A nanobody against the PARCEL domain protein of Mycoplasma leachii

The target is a PARCEL domain protein from Mycoplasma leachii, possibly just one domain of it. The site lies mostly on loops near the start of the chain.

Target sequence: MFSKTKLFNGDITKWNISNVTSMRQMFQGAKGFKRSLSSWKPIKVTHAKDFRKDAESNIPKENLPKFSEEILKTL

Starting nanobody (126 residues): QVQLQESGGGLVQAGGSLRLSCAASGGSISNYNIAWFRQAPGKAREFAAGIYTIIGFTDYEDSVKGRFTISRDNAKNTMYLQMNSLKPEDTAVYYCAAHPANELYNLGNREFFDYWGKGTQVTVSS

Here is the predicted structure of the unmutated complex.
Amino acid sequence: MFSKTKLFNGDITKWNISNVTSMRQMFQGAKGFKRSLSSWKPIKVTHAKDFRKDAESNIPKENLPKFSEEILKTL
Amino acid sequence: QVQLQESGGGLVQAGGSLRLSCAASGGSISNYNIAWFRQAPGKAREFAAGIYTIIGFTDYEDSVKGRFTISRDNAKNTMYLQMNSLKPEDTAVYYCAAHPANELYNLGNREFFDYWGKGTQVTVSS
Repeated sequence: MFSKTKLFNGDITKWNISNVTSMRQMFQGAKGFKRSLSSWKPIKVTHAKDFRKDAESNIPKENLPKFSEEILKTL
Repeated sequence: QVQLQESGGGLVQAGGSLRLSCAASGGSISNYNIAWFRQAPGKAREFAAGIYTIIGFTDYEDSVKGRFTISRDNAKNTMYLQMNSLKPEDTAVYYCAAHPANELYNLGNREFFDYWGKGTQVTVSS
């Protein structure tokens, strides 16, 4: 959804992501996305490959969710 | 394993309305993210509307935003697509699709949907 696309009108940083286990390709190609996701603490995420593929300049490392080091290596 | 069945398609005049249903069996719709895709003649199957169930977030393709509304009735185990102000360009086979609700990834990427209905035809005449 976010990978091809549009800024949301709402503040997605407030979403409750505590039960999410996968964020694969969530922001792939999201060249218009500019919010920081650093407030997200994805404690149950085990899969996040290509989370920001083709949008790395839009979501620099400091704006990523607080992924574990293991997950960060898979991005 | 959830099974999905669409209904509610048909022939309608431009400017009219239809409500599509996506009835689920073999699993609760509350456990799945749900999306509607559509395939117009000669085109690829493309995202129209979807919901991240745990978060409650809905998203729409730009050409249907403001005209289509996705909703659900958990008691009937059914997802709906209310389609208002229909245009000939909305003519397509509409498919509902699902993947587990705990996966937060691109609803517009049909490759991540494990479960699909067989589709229902919507034809909008001018």

All structures and outcomes here are computed, not measured, and real binding may differ. Residues are numbered sequentially along each chain, not by an antibody scheme. Every substitution is made in the nanobody, on the best design so far, called the reference.

Variant 1. Is I55F, in CDR2, expected to bind at least as well as the starting design? Prediction: yes, it surpasses it. Ile55 packs against the target's Trp15, while Phe55 also reaches Asn16, and the nanobody's Tyr105 gains a hydrogen bond to target Ser22. The broader ring probably covers this patch better. This variant becomes the reference.

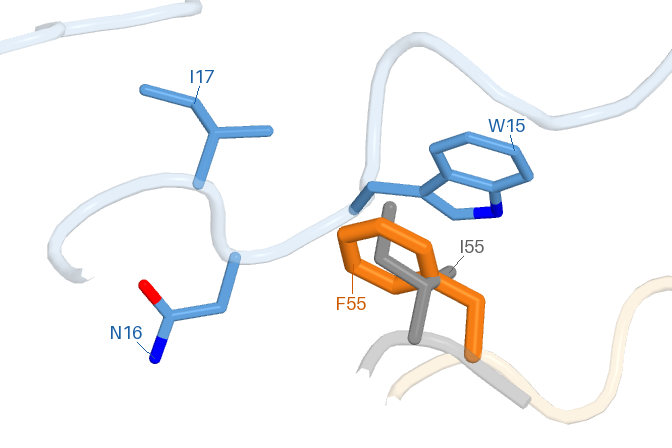
I55F beside target Trp15, Asn16 and Ile17, with the old side chain gray, the new one orange and the target's residues blue. Here and below, any dashes link polar atoms that lie close in one sampled model; the text counts only contacts that most of the models share.

Variant 2. What does Y105D, in CDR3, do to predicted affinity? Prediction: it raises it greatly. Tyr105 hydrogen-bonds to target Ser22 and rests against Ser22 and Arg24. Asp105 keeps these contacts, adding a salt bridge with Arg24 and hydrogen bonds to the backbone of Met23 and Arg24. Its carboxylate seems well placed to accept bonds from backbone NH groups while pairing with the positive charge. The pose also shifts, bringing the nanobody's Tyr52 and Phe57 against target Phe2. Y105D is carried forward.

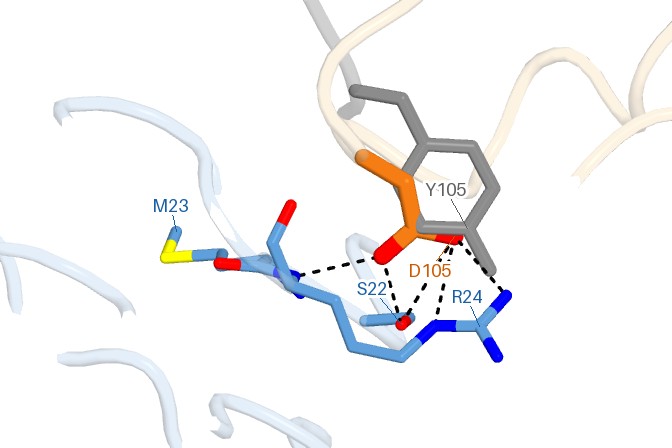
Y105D with target Ser22, Met23 and Arg24.

Variant 3. Is D105P predicted to improve on the reference? Prediction: no, it is a large step backward. Proline only grazes target Ser22, Arg24 and Met26, and the aspartate's hydrogen bonds and salt bridge disappear. A nonpolar ring cannot replace them, which likely explains the drop.

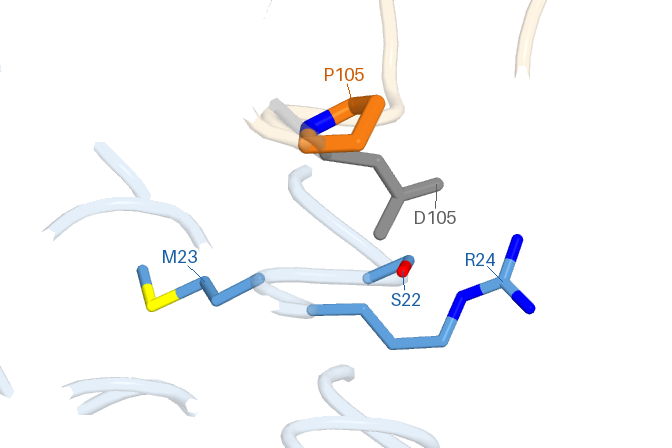
D105P with target Ser22, Met23 and Arg24.

Variant 4. Is modelled binding gained or reduced with T58I+F112L? Prediction: reduced. Position 58, in CDR2, has no lasting contact with the target as either residue. In CDR3, Phe112 lies against target Arg24 and Gln25, whereas Leu112 reaches only Arg24. The nanobody's Glu103 gains a salt bridge with Arg24, apparently too little to compensate. The lost packing is a plausible cause, but this pair cannot separate the two substitutions.

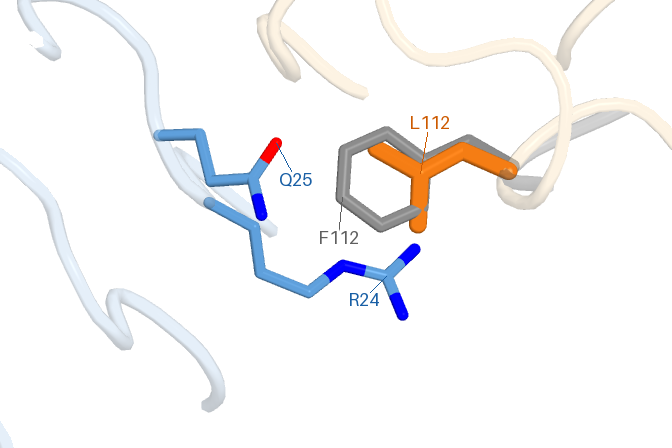
F112L with target Arg24 and Gln25.

Variant 5. Does N102S+G108S, both in CDR3, raise, lower or preserve predicted binding? Prediction: it roughly preserves it. Ser102 keeps the backbone-to-backbone hydrogen bond that Asn102 makes with target Thr21, and adds further bonds to that residue without evident benefit. Ser108, like the glycine, only brushes target Met1. The reference stays.

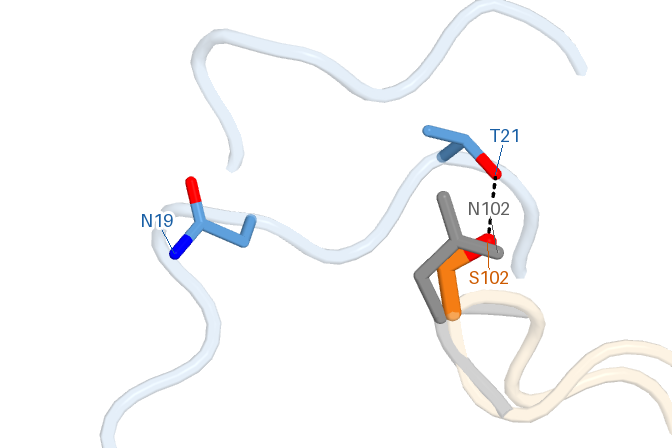
N102S with target Asn19 and Thr21.

Variant 6. Is binding expected to be tighter, looser or the same with D59I, in CDR2? Prediction: about the same. Aspartate and isoleucine both pack against target Met1, though the variant loses the contact between the nanobody's Phe47 and Met1. Charge here seems unimportant, and D59I is not kept.

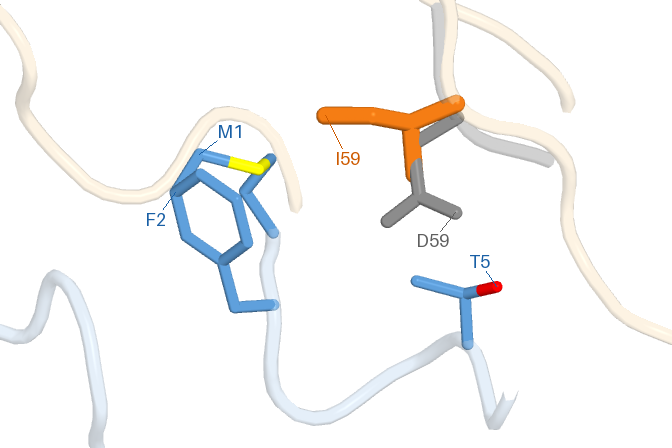
D59I with target Met1, Phe2 and Thr5.

Variant 7. Does Y52W, in CDR2, clear the bar set by the reference? Prediction: it roughly matches it. Tyr52 packs on target Phe2, and the larger Trp52 also reaches Met1, Trp15 and Met26, while the nanobody's Phe47 loses Met1. The wider contact brings no clear gain, so tyrosine stays.

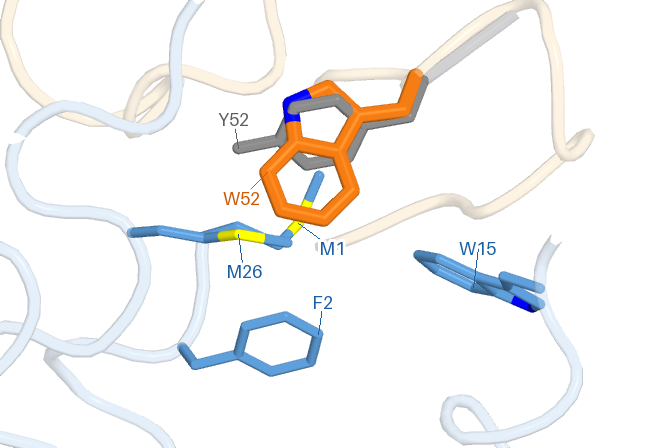
Y52W with target Met1, Phe2, Trp15 and Met26.

Variant 8. How does D105A affect computed affinity? Prediction: it reduces it sharply. Alanine keeps none of the aspartate's contacts with target Ser22, Met23 and Arg24. The pose shifts, the nanobody's Tyr52 and Phe57 leave target Phe2, and its Asn106 loses a backbone hydrogen bond with Arg24. Asp105 thus appears to hold other parts of the interface in place.

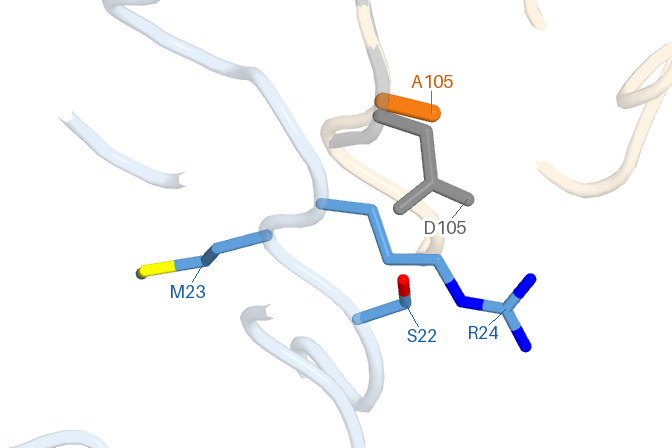
D105A with target Ser22, Met23 and Arg24.

Variant 9. Is N102D predicted to be an improvement? Prediction: no, it is roughly equal. Asp102 retains the backbone-to-backbone bond with target Thr21 and adds another hydrogen bond there. The main chain probably does the work, which would explain why serine and aspartate are both tolerated. Asn102 stays.

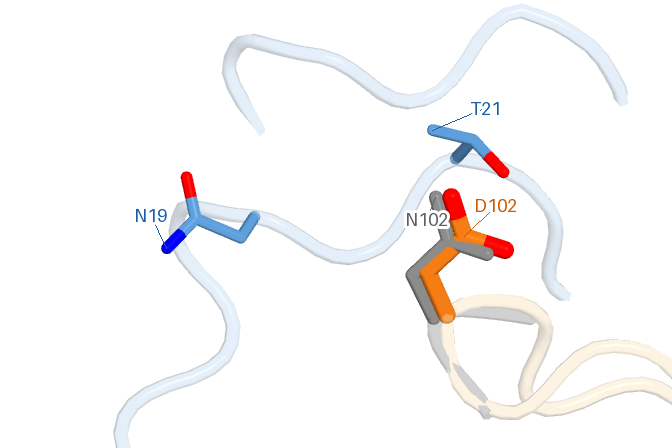
N102D with target Asn19 and Thr21.

Variant 10. Does D105Q gain or lose modelled binding? Prediction: it loses a great deal. Glutamine is polar, but longer and uncharged, and it merely skims target Ser22 and Arg24. The aspartate's bonds vanish, as do those from the nanobody's Asn106 to Arg24 and Gln25. New contacts elsewhere, including Phe55 on target Ile17, do not make up for them. Polarity alone seems insufficient here.

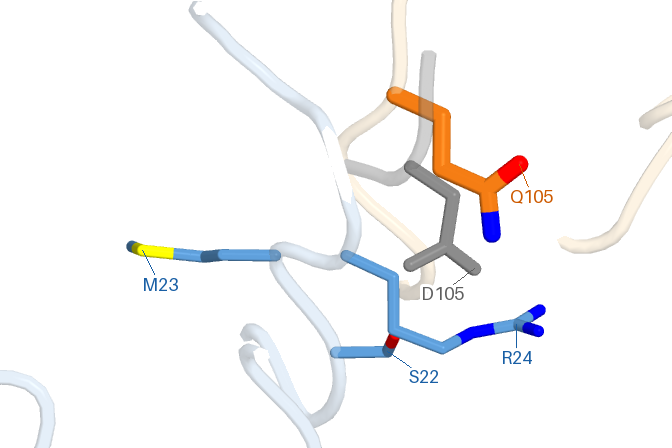
D105Q with target Ser22, Met23 and Arg24.

Variant 11. Does F55Y+G108H raise, lower or preserve expected binding? Prediction: it raises it. Tyr55 stays against target Trp15 and trades the phenylalanine's packing on Asn16 for a hydrogen bond to that residue's backbone. His108 packs on target Met1, which glycine hardly reaches. The nanobody's Tyr52 also gains contact with Trp15, while its Phe47 loses Met1. Either substitution could be responsible, and both enter the reference.

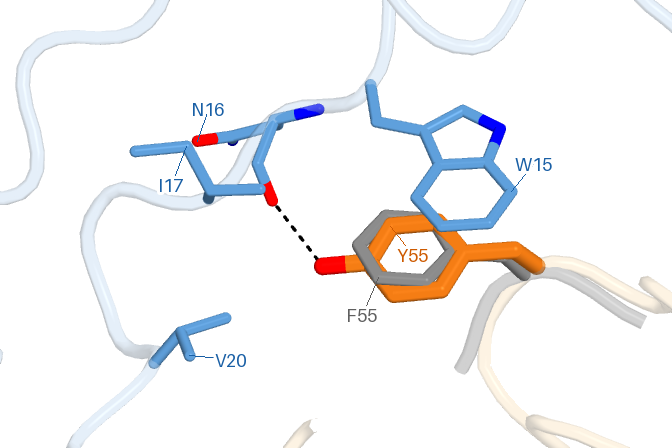
F55Y with target Trp15, Asn16, Ile17 and Val20.

Variant 12. What is the verdict on N102Y+L104S, both in CDR3: tighter, looser or the same? Prediction: far looser. The variant cannot be placed reliably on the target, so its contacts are unknown. In the reference, Leu104 sits against target Trp15, Val20 and Met26 and pairs its backbone with Ser22. A small polar serine could leave that hydrophobic patch uncovered, or a bulky Tyr102 could disturb the bond to target Thr21. The two effects cannot be told apart.

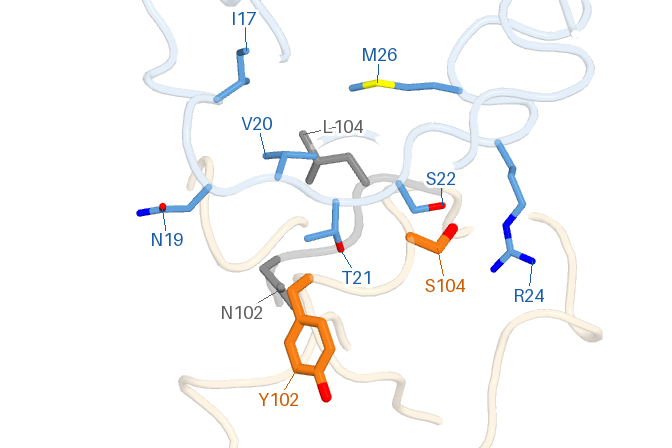
N102Y+L104S laid onto the reference's pose, with target Ile17, Asn19, Val20, Thr21, Ser22, Arg24 and Met26.

Variant 13. Is H108R expected to do at least as well as the reference? Prediction: yes, it about matches it. Arg108 gives up the histidine's packing on target Met1 and finds no stable partner, and the nanobody's Asn106 also loses Met1. These contacts therefore seem to contribute little. His108 stays.

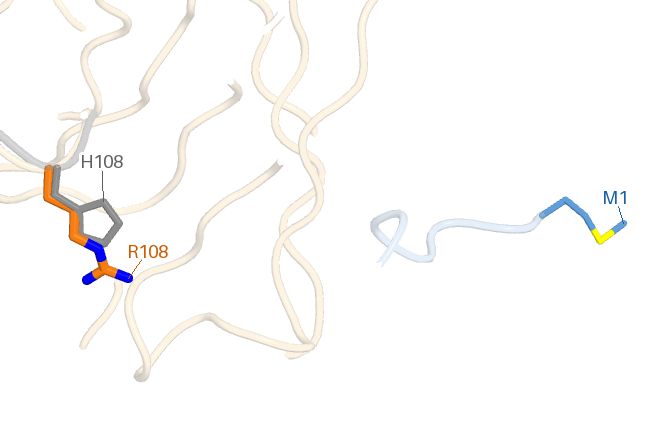
H108R with target Met1.

Variant 14. What does Y55I do to predicted affinity? Prediction: it reduces it. Isoleucine still packs on target Trp15 but loses the hydrogen bond to Asn16. The nanobody's Tyr52 also comes away from target Phe2 and Trp15, and its Asp59 from Met1. Together with variant 1, this suggests that an aromatic ring reaching Asn16 suits the position.

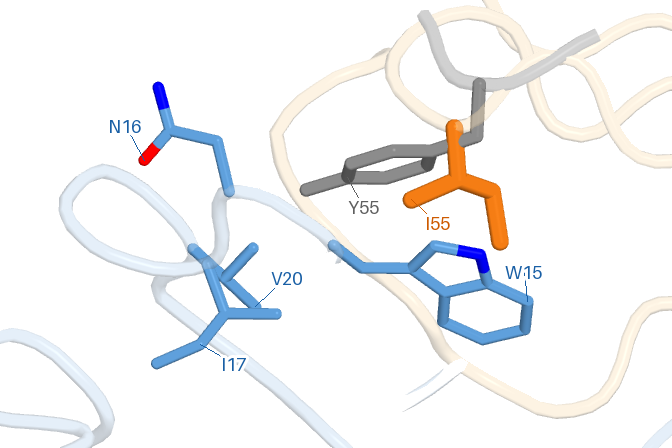
Y55I with target Trp15, Asn16, Ile17 and Val20.

Variant 15. With Tyr55 and His108 now present, is N102D predicted to improve the design? Prediction: no, it is again roughly equal. The backbone pairing with target Thr21 persists, and the extra hydrogen bond makes no evident difference. The reference stays.

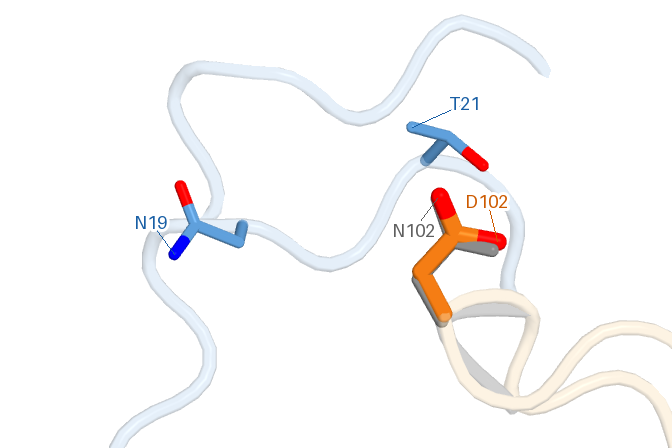
N102D with target Asn19 and Thr21.

Variant 16. Is modelled binding gained or reduced with F112L alone? Prediction: reduced. Phe112 covers target Arg24 and Gln25, but leucine makes only glancing contact with Arg24, and the nanobody's Tyr52 loses target Trp15. A flat ring probably lies better along these long side chains. This substitution could also account for the result of variant 4.

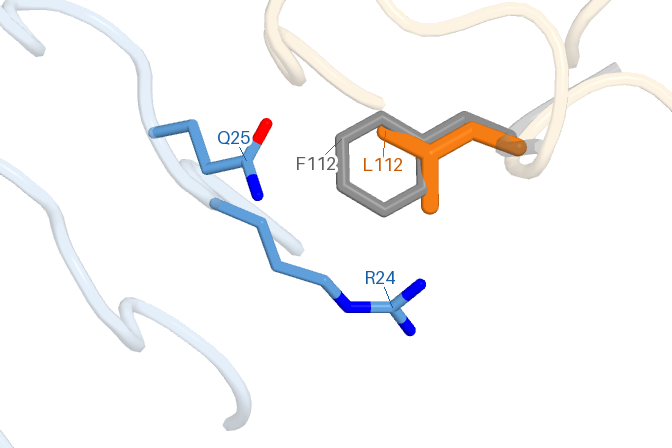
F112L with target Arg24 and Gln25.

The best design overall is variant 11, which carries I55Y+Y105D+G108H relative to the start. It is predicted to bind far better than the starting nanobody, and its interface is modelled with confidence.

Final sequence: QVQLQESGGGLVQAGGSLRLSCAASGGSISNYNIAWFRQAPGKAREFAAGIYTIYGFTDYEDSVKGRFTISRDNAKNTMYLQMNSLKPEDTAVYYCAAHPANELDNLHNREFFDYWGKGTQVTVSS

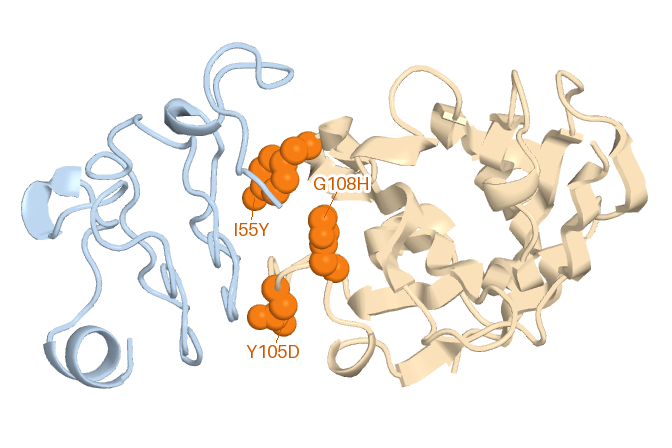
The whole final complex, with the target pale blue, the nanobody pale orange and the side chains that differ from the start as orange spheres.

What does this target want from a binder? The predictions favor, above all, aspartate at nanobody position 105, where it bonds to target Ser22, Met23 and Arg24. Tyrosine, proline, alanine and glutamine all fare far worse. They also favor an aromatic ring at 55, against target Trp15 and Asn16, and phenylalanine over leucine at 112, against target Arg24 and Gln25.

The nanobody's Phe57 and Leu104 cover the hydrophobic surface around target Trp15, and its Asn106 bonds to the backbone of Arg24 and Gln25. These look worth keeping, though none is tested alone. Nanobody positions 52, 59 and 108 tolerate the alternatives tried, and 102 accepts small polar residues that preserve its backbone bond to target Thr21. The predictions argue against replacing Asp105, swapping the rings at 55 or 112 for aliphatic side chains, or combining a bulky Tyr102 with a small, polar Ser104.